User: What surface does this nanobody cover on its target, an RNA 2'-phosphotransferase from unclassified Chloroflexota?

Target: MENHETAQENTGLSPRLVKLSKFLSLLLYHRSARFPIPLDEEDYANLDQVLRILKGLPNFRWAGRGDVETVVNTQGRRRFEIDNEGIRIRALRGHETPDATED

Starting nanobody: QVQLVESGGGSVQAGGSLRLSCAASGYTFDINTMGWFRQAPGKEREGVAALDDSLDSTYYADSVKGRFTVSLDNAKNTVYLQMNSLKPEDTALYYCAAVRAFINDPLSPGNYDYWGQGTQVTVSA

Computed backbone of the complex, before any changes:
Amino acid sequence: MENHETAQENTGLSPRLVKLSKFLSLLLYHRSARFPIPLDEEDYANLDQVLRILKGLPNFRWAGRGDVETVVNTQGRRRFEIDNEGIRIRALRGHETPDATED
Amino acid sequence: QVQLVESGGGSVQAGGSLRLSCAASGYTFDINTMGWFRQAPGKEREGVAALDDSLDSTYYADSVKGRFTVSLDNAKNTVYLQMNSLKPEDTALYYCAAVRAFINDPLSPGNYDYWGQGTQVTVSA
Repeated sequence: MENHETAQENTGLSPRLVKLSKFLSLLLYHRSARFPIPLDEEDYANLDQVLRILKGLPNFRWAGRGDVETVVNTQGRRRFEIDNEGIRIRALRGHETPDATED
Repeated sequence: QVQLVESGGGSVQAGGSLRLSCAASGYTFDINTMGWFRQAPGKEREGVAALDDSLDSTYYADSVKGRFTVSLDNAKNTVYLQMNSLKPEDTALYYCAAVRAFINDPLSPGNYDYWGQGTQVTVSA
């Protein structure tokens, strides 16, 4: 009961899954030099490599494949896509804003 | 688009304390790294303190370590700089800055996209 308000705050995700979603956006869309991850010609990263990065970070060591899948599948505005084979993940470009000034 | 508004500046005697606030508004979802910078007359802007929200990491210039503390209130989208044991050398215009990225040098002003207007801190001997 006490957690439903937190989940509603972020389109059905718990607070730690909201932080995971933010981290994935920073990693896959903004592509910081701190965590360089190769993207292929379709803008996909290898999902196992993403999971290995998460396992190396104290704040995200809890996060597994199922948690990432929940983030991808639960959001009211889609931010990510996992390919049909379950091997690759990418950020979706249209989620960032309709206003170009934020890019 | 993100707007940053600093507050909490003022005048204080050496040894005193001040707490600066920086309220963020607009599209703040993926703002990750936030920093405090200062510029004294005739000097270059320098990094004071910074925070990476995702990694729970904080960074401080050597001149302020042990005296200043940066923190974040996510519910209010507000970053704070608690300044204790203030010295006349801390006198400057203090700026809040933010960026949607992990950055390797959080105390470098060149890595930040969004800036506030600044709040003046004056420390009397």

Expert: It covers a helix and nearby loops, where the target's hydrophobic F23, L26 and F35 lie among the basic K19, K22 and R34. All structures and binding effects here are computed, not measured. Numbering runs sequentially along each chain, rather than by an antibody scheme.

User: Call the best design so far the incumbent. Do S54A and F102Y together reduce its affinity?

Expert: Yes, predicted affinity decreases. In CDR2, S54 makes a backbone hydrogen bond to target N59, while F102 in CDR3 nestles against target F23, L26, S32, R34 and F35. Tyrosine's hydroxyl may suit that patch poorly, but the mutant has no reliable pose, and either mutation could be responsible.

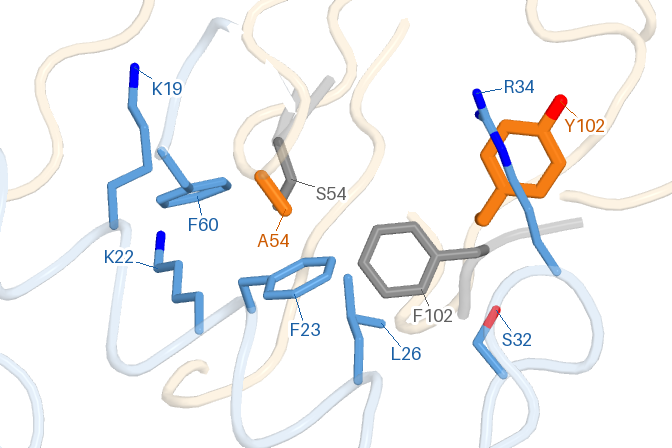
F102Y and S54A, with old side chains gray, new ones orange, and target residues including K22, F23 and L26 blue. Here and below, any dashes link polar atoms that lie close in one sampled model; the discussion ignores those that don't recur across predictions.

User: Imagine a version differing only by N104E. How would its affinity compare?

Expert: Lower than the incumbent's, by prediction. N104 in CDR3 only grazes target R34. Glutamate might seem a natural partner for arginine, yet the mutant cannot be placed with confidence, and the contacts don't explain why.

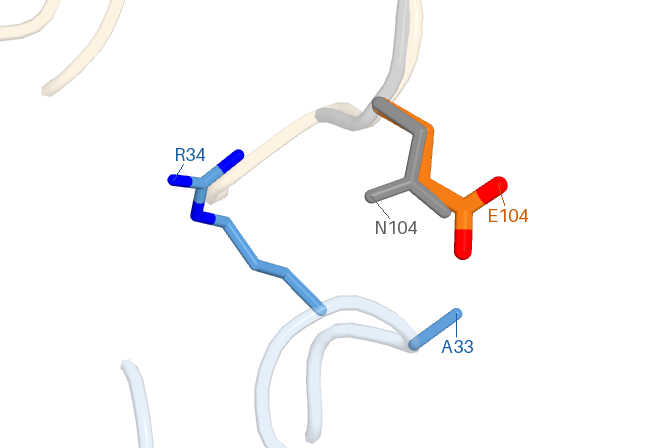
N104E laid onto the earlier pose, beside target A33 and R34.

User: Do N32S and F102L make the binder stickier?

Expert: No, it is modelled as about equally sticky, so the incumbent stays. In CDR1, the shorter S32 keeps target L26 but loses K22. Binder L102 still occupies the hydrophobic patch, and its backbone now hydrogen-bonds to the backbone of target R31, A33 and R34. Gains and losses may cancel.

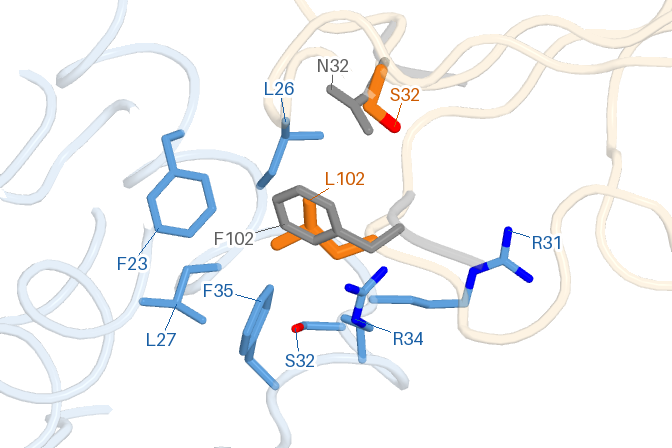
F102L and N32S, with target F23, L26, R31 and F35.

User: Would S54N with Y114T be a step backward?

Expert: Yes, predicted binding worsens sharply, with no dependable pose. Binder S54 bonds to target N59, whereas Y114 in CDR3 merely brushes target E102. Asparagine may be too polar for the surroundings of position 54, though the pair doesn't isolate it.

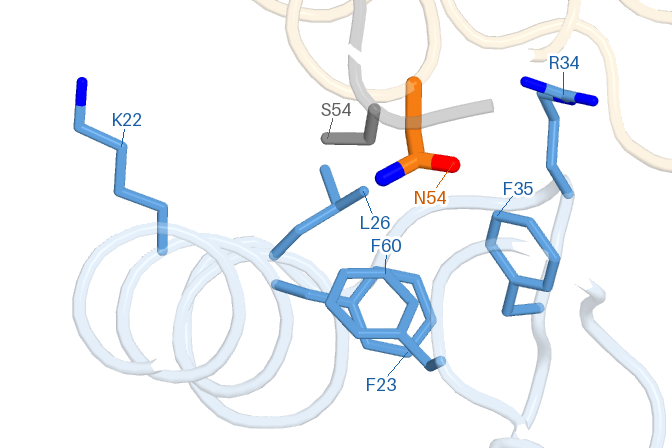
S54N near target K22, F23, L26 and F60.

User: Would the A101V mutant bind weaker or stronger?

Expert: Much weaker, the prediction says. A101 in CDR3 hardly reaches target L26, and valine leaves the binding arrangement uncertain. Its branched side chain may crowd the loop next to binder F102.

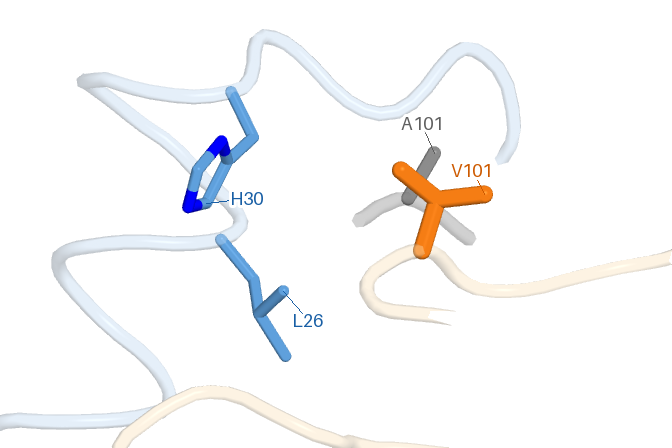
A101V beside target L26 and H30.

User: Do Y27K and D56Q reduce affinity?

Expert: Yes, computed affinity falls steeply. Y27 in CDR1 rests on target T97, and D56 in CDR2 hydrogen-bonds to target N59. The mutant has no clear placement. Both mutations make the binder more positive, which plausibly sits badly with this basic surface.

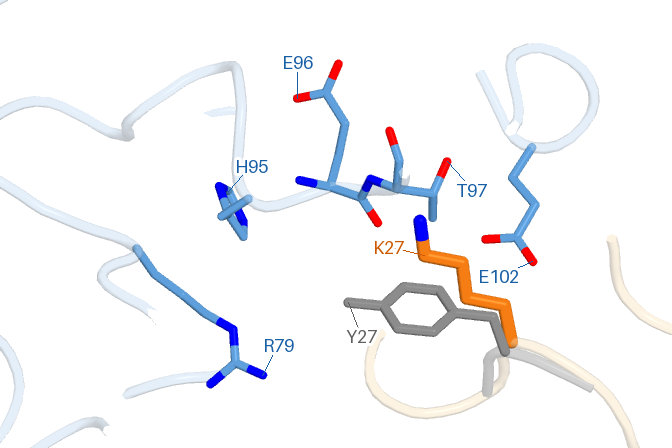
Y27K laid onto the earlier pose, near target R79, E96 and T97.

User: Suppose only L55Q and R100Q are introduced. How does affinity compare?

Expert: It is predicted to be far lower. L55 in CDR2 lies against target F35 and L57, while R100 in CDR3 touches target H30 and forms a salt bridge with target E102. No trustworthy pose remains, which could reflect the lost hydrophobic side chain, the lost charge or both.

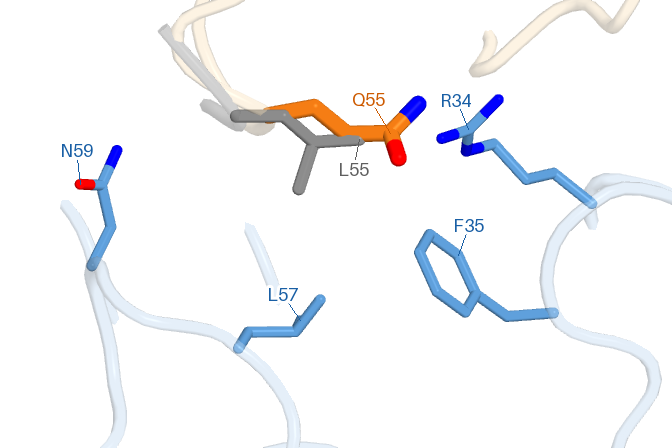
L55Q laid onto the earlier pose, near target F35, L57 and N59.

User: Does F102K make it stickier?

Expert: No, far less sticky in the model, and without a settled pose. Lysine would put a charge where phenylalanine meets target F23, L26 and F35, and burying it there is probably costly.

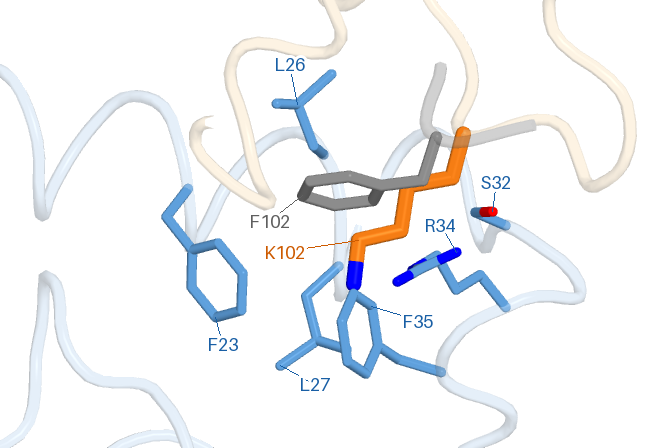
F102K laid onto the earlier pose, among target F23, L26 and F35.

User: Would R100F be a step backward?

Expert: Yes, binding is expected to worsen. An aromatic ring might still lean on target H30, but it cannot reproduce arginine's salt bridge with target E102. The mutant's placement is uncertain, so that explanation is tentative.

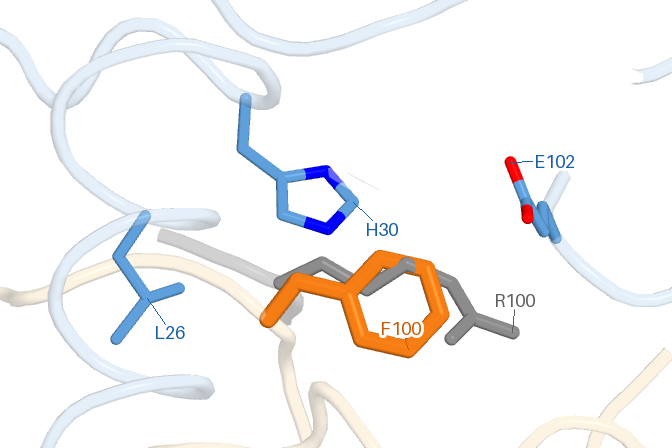
R100F with target L26, H30 and E102.

User: Would a mutant with Y27N and R100D bind weaker or stronger?

Expert: Weaker, as modelled. Binder N27 loses hold of target T97, and D100 keeps target H30 without the bridge to E102. The pose shifts: binder D30 gains target S25 and R79, and binder D56 replaces D53 as the partner of target K19. Those gains apparently fall short of the losses.

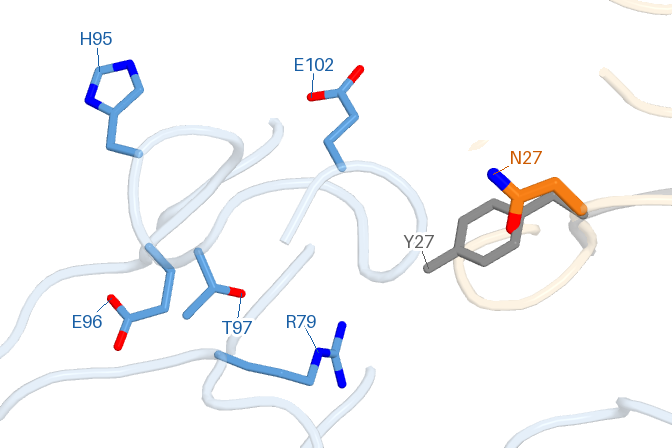
Y27N near target R79, T97 and E102.

User: Does N32S alone reduce affinity?

Expert: Yes, predicted affinity drops greatly. Binder N32 sits against target K22 and L26, and shortening it leaves no convincing pose. Since the same mutation is tolerated alongside F102L, that leucine seems to compensate.

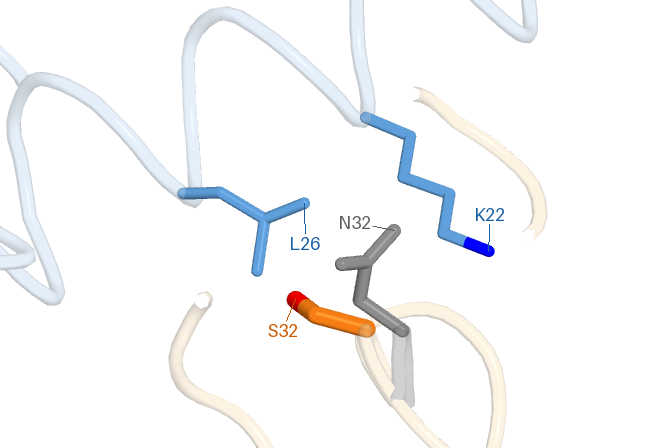
N32S laid onto the earlier pose, beside target K22 and L26.

User: Picture the incumbent with just F102H. How would it compare?

Expert: Its computed affinity is much lower, and its pose unresolved. Histidine keeps a ring but is more polar, suggesting that target F23, L26 and F35 call for hydrophobicity more than aromaticity.

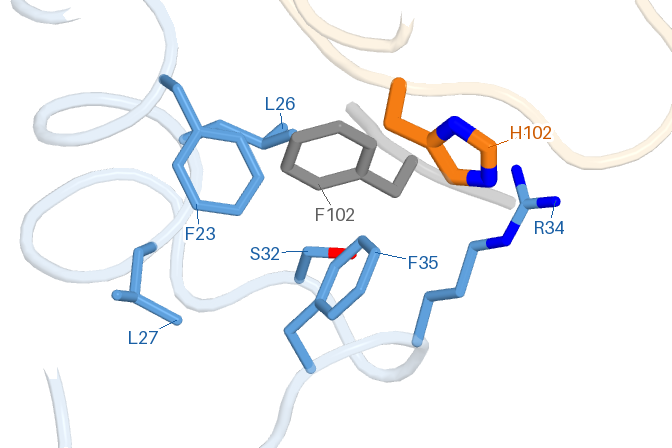
F102H among target F23, L26 and F35.

User: Does S54V make the binder stickier?

Expert: Yes, it is predicted to be stickier, and becomes the incumbent. V54 keeps the backbone hydrogen bond to target N59 and adds contact with target K22, F23, L26 and F60. Its methyl groups probably cover hydrophobic surface that serine leaves unused. The pose also shifts, and binder D56 gains a salt bridge with target K19.

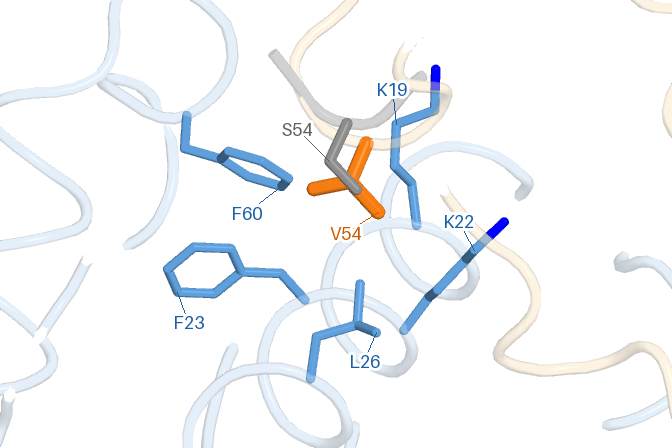
S54V with target K22, F23, L26 and F60.

User: With V54 in place, would R100K plus F102L be a step backward?

Expert: No, a predicted step forward, and both mutations join the incumbent. K100 retains the positive charge and the contact with target H30. L102 stays against target F23, L26, S32 and F35, adding backbone-to-backbone hydrogen bonds with target R31, A33 and R34. Binder Y27 also picks up target P98. Leucine may let the two backbones approach more closely, but the credit belongs to the pair.

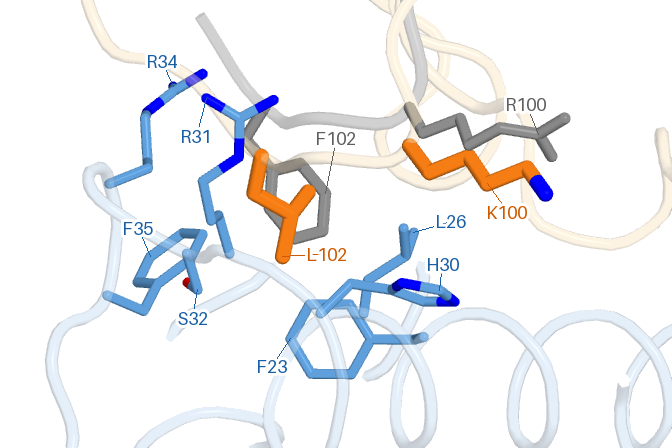
F102L and R100K, with target F23, H30, R31 and R34.

User: Would I31L with V54N bind weaker than this incumbent, or stronger?

Expert: Far weaker, by prediction, with no credible pose. I31 in CDR1 makes a backbone hydrogen bond to target K22, and V54 touches target K19, K22, F23, L26 and F60. A polar amide probably undoes valine's hydrophobic fit, although I31L may contribute.

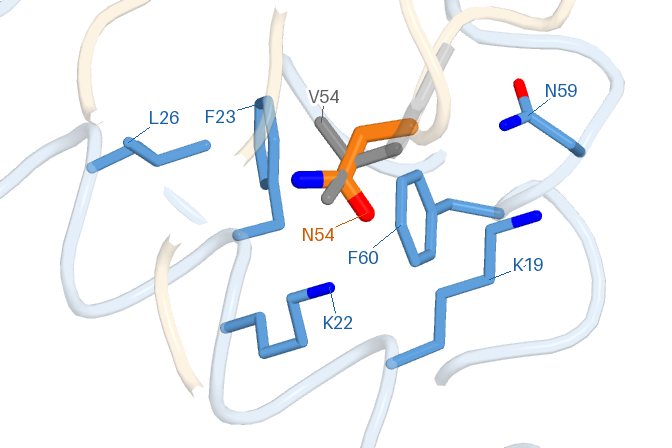
V54N near target F23, L26, N59 and F60.

User: Does Y27Q reduce affinity?

Expert: No, modelled affinity seems steady, and the incumbent stays. Glutamine gives up tyrosine's contact with target P98 and finds no lasting replacement, so that contact appears dispensable.

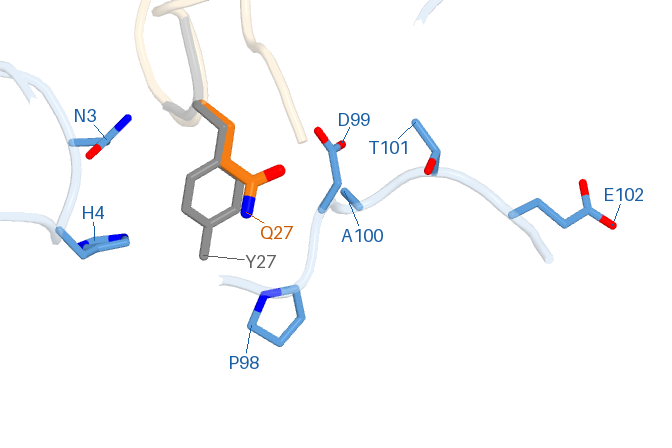
Y27Q near target P98, D99 and E102.

User: Imagine N104E again, now on this incumbent. How does affinity compare?

Expert: It is again predicted to be lower. Here binder N104 hydrogen-bonds to the backbone of target A33 and touches R34. Glutamate keeps only the R34 contact, perhaps because its side chain cannot donate a hydrogen bond. Binder L102 also trades its bond to target A33 for one to S32, and binder F29 loses target K22.

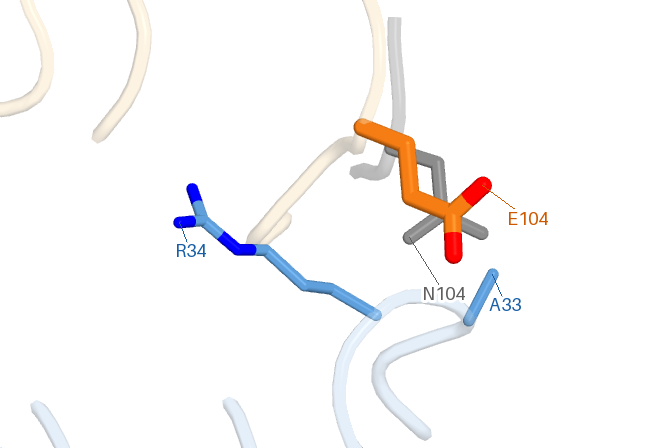
N104E beside target A33 and R34.

User: Do D30R and N32L make it stickier?

Expert: No, it is expected to be much less sticky. In CDR1, D30 hydrogen-bonds to target H30 and N32 rests on target L26. The mutant cannot be reliably positioned. Arginine may be repelled by target K22 and R79, or leucine may fit poorly; the two effects aren't separable.

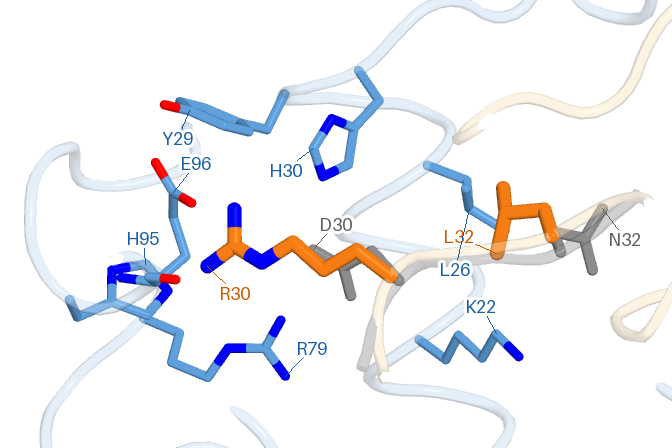
D30R and N32L laid onto the earlier pose, near target K22, L26, H30 and R79.

User: Would L102T be a step backward?

Expert: Yes, a large one in predicted binding, leaving the pose in doubt. Threonine is shorter and more polar than leucine, so it probably underfills the space by target F23, L26 and F35 and may unsettle the neighboring backbone bonds.

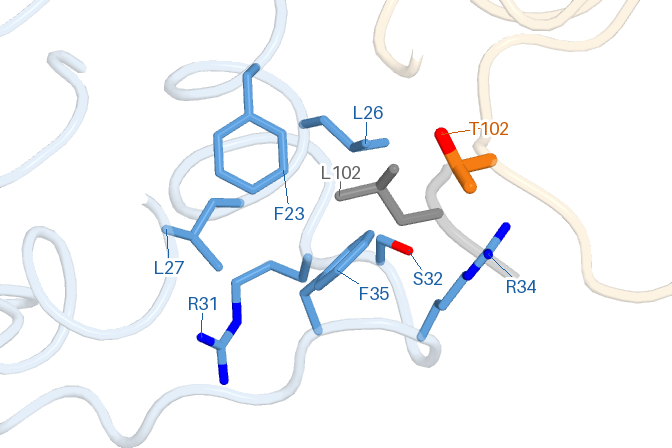
L102T among target F23, L26, R31 and F35.

User: Which design comes out best overall?

Expert: The one carrying S54V, R100K and F102L: QVQLVESGGGSVQAGGSLRLSCAASGYTFDINTMGWFRQAPGKEREGVAALDDVLDSTYYADSVKGRFTVSLDNAKNTVYLQMNSLKPEDTALYYCAAVKALINDPLSPGNYDYWGQGTQVTVSA

It is predicted to bind far better than the starting nanobody, with moderate confidence in the modelled interface.

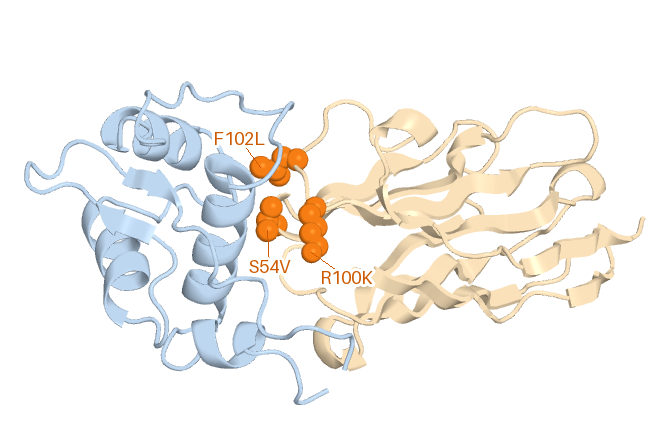
The whole final complex, with the target pale blue, the binder pale orange and the side chains changed by S54V, R100K and F102L as orange spheres.

User: What does this target want from a binder?

Expert: The predictions favor hydrophobic side chains at binder positions 54 and 102, both meeting target F23 and L26. Valine at 54 helps by itself. At 102, phenylalanine serves, while leucine comes with backbone bonds to the target's R31 to R34 loop.

Around that core, the favored binder has L55 against target F35 and L57, acidic D53 and D56 facing the target's lysines, and D30 and a positive residue at 100 beside target H30. It keeps a small alanine at 101 and asparagines at 32 and 104, while position 27 tolerates glutamine.

The predictions argue against polar or charged side chains at 102, valine at 101, phenylalanine at 100, glutamate at 104 and serine alone at 32. Less certainly, since the evidence comes from paired mutations, they also discourage asparagine at 54 and extra positive charge in CDR1.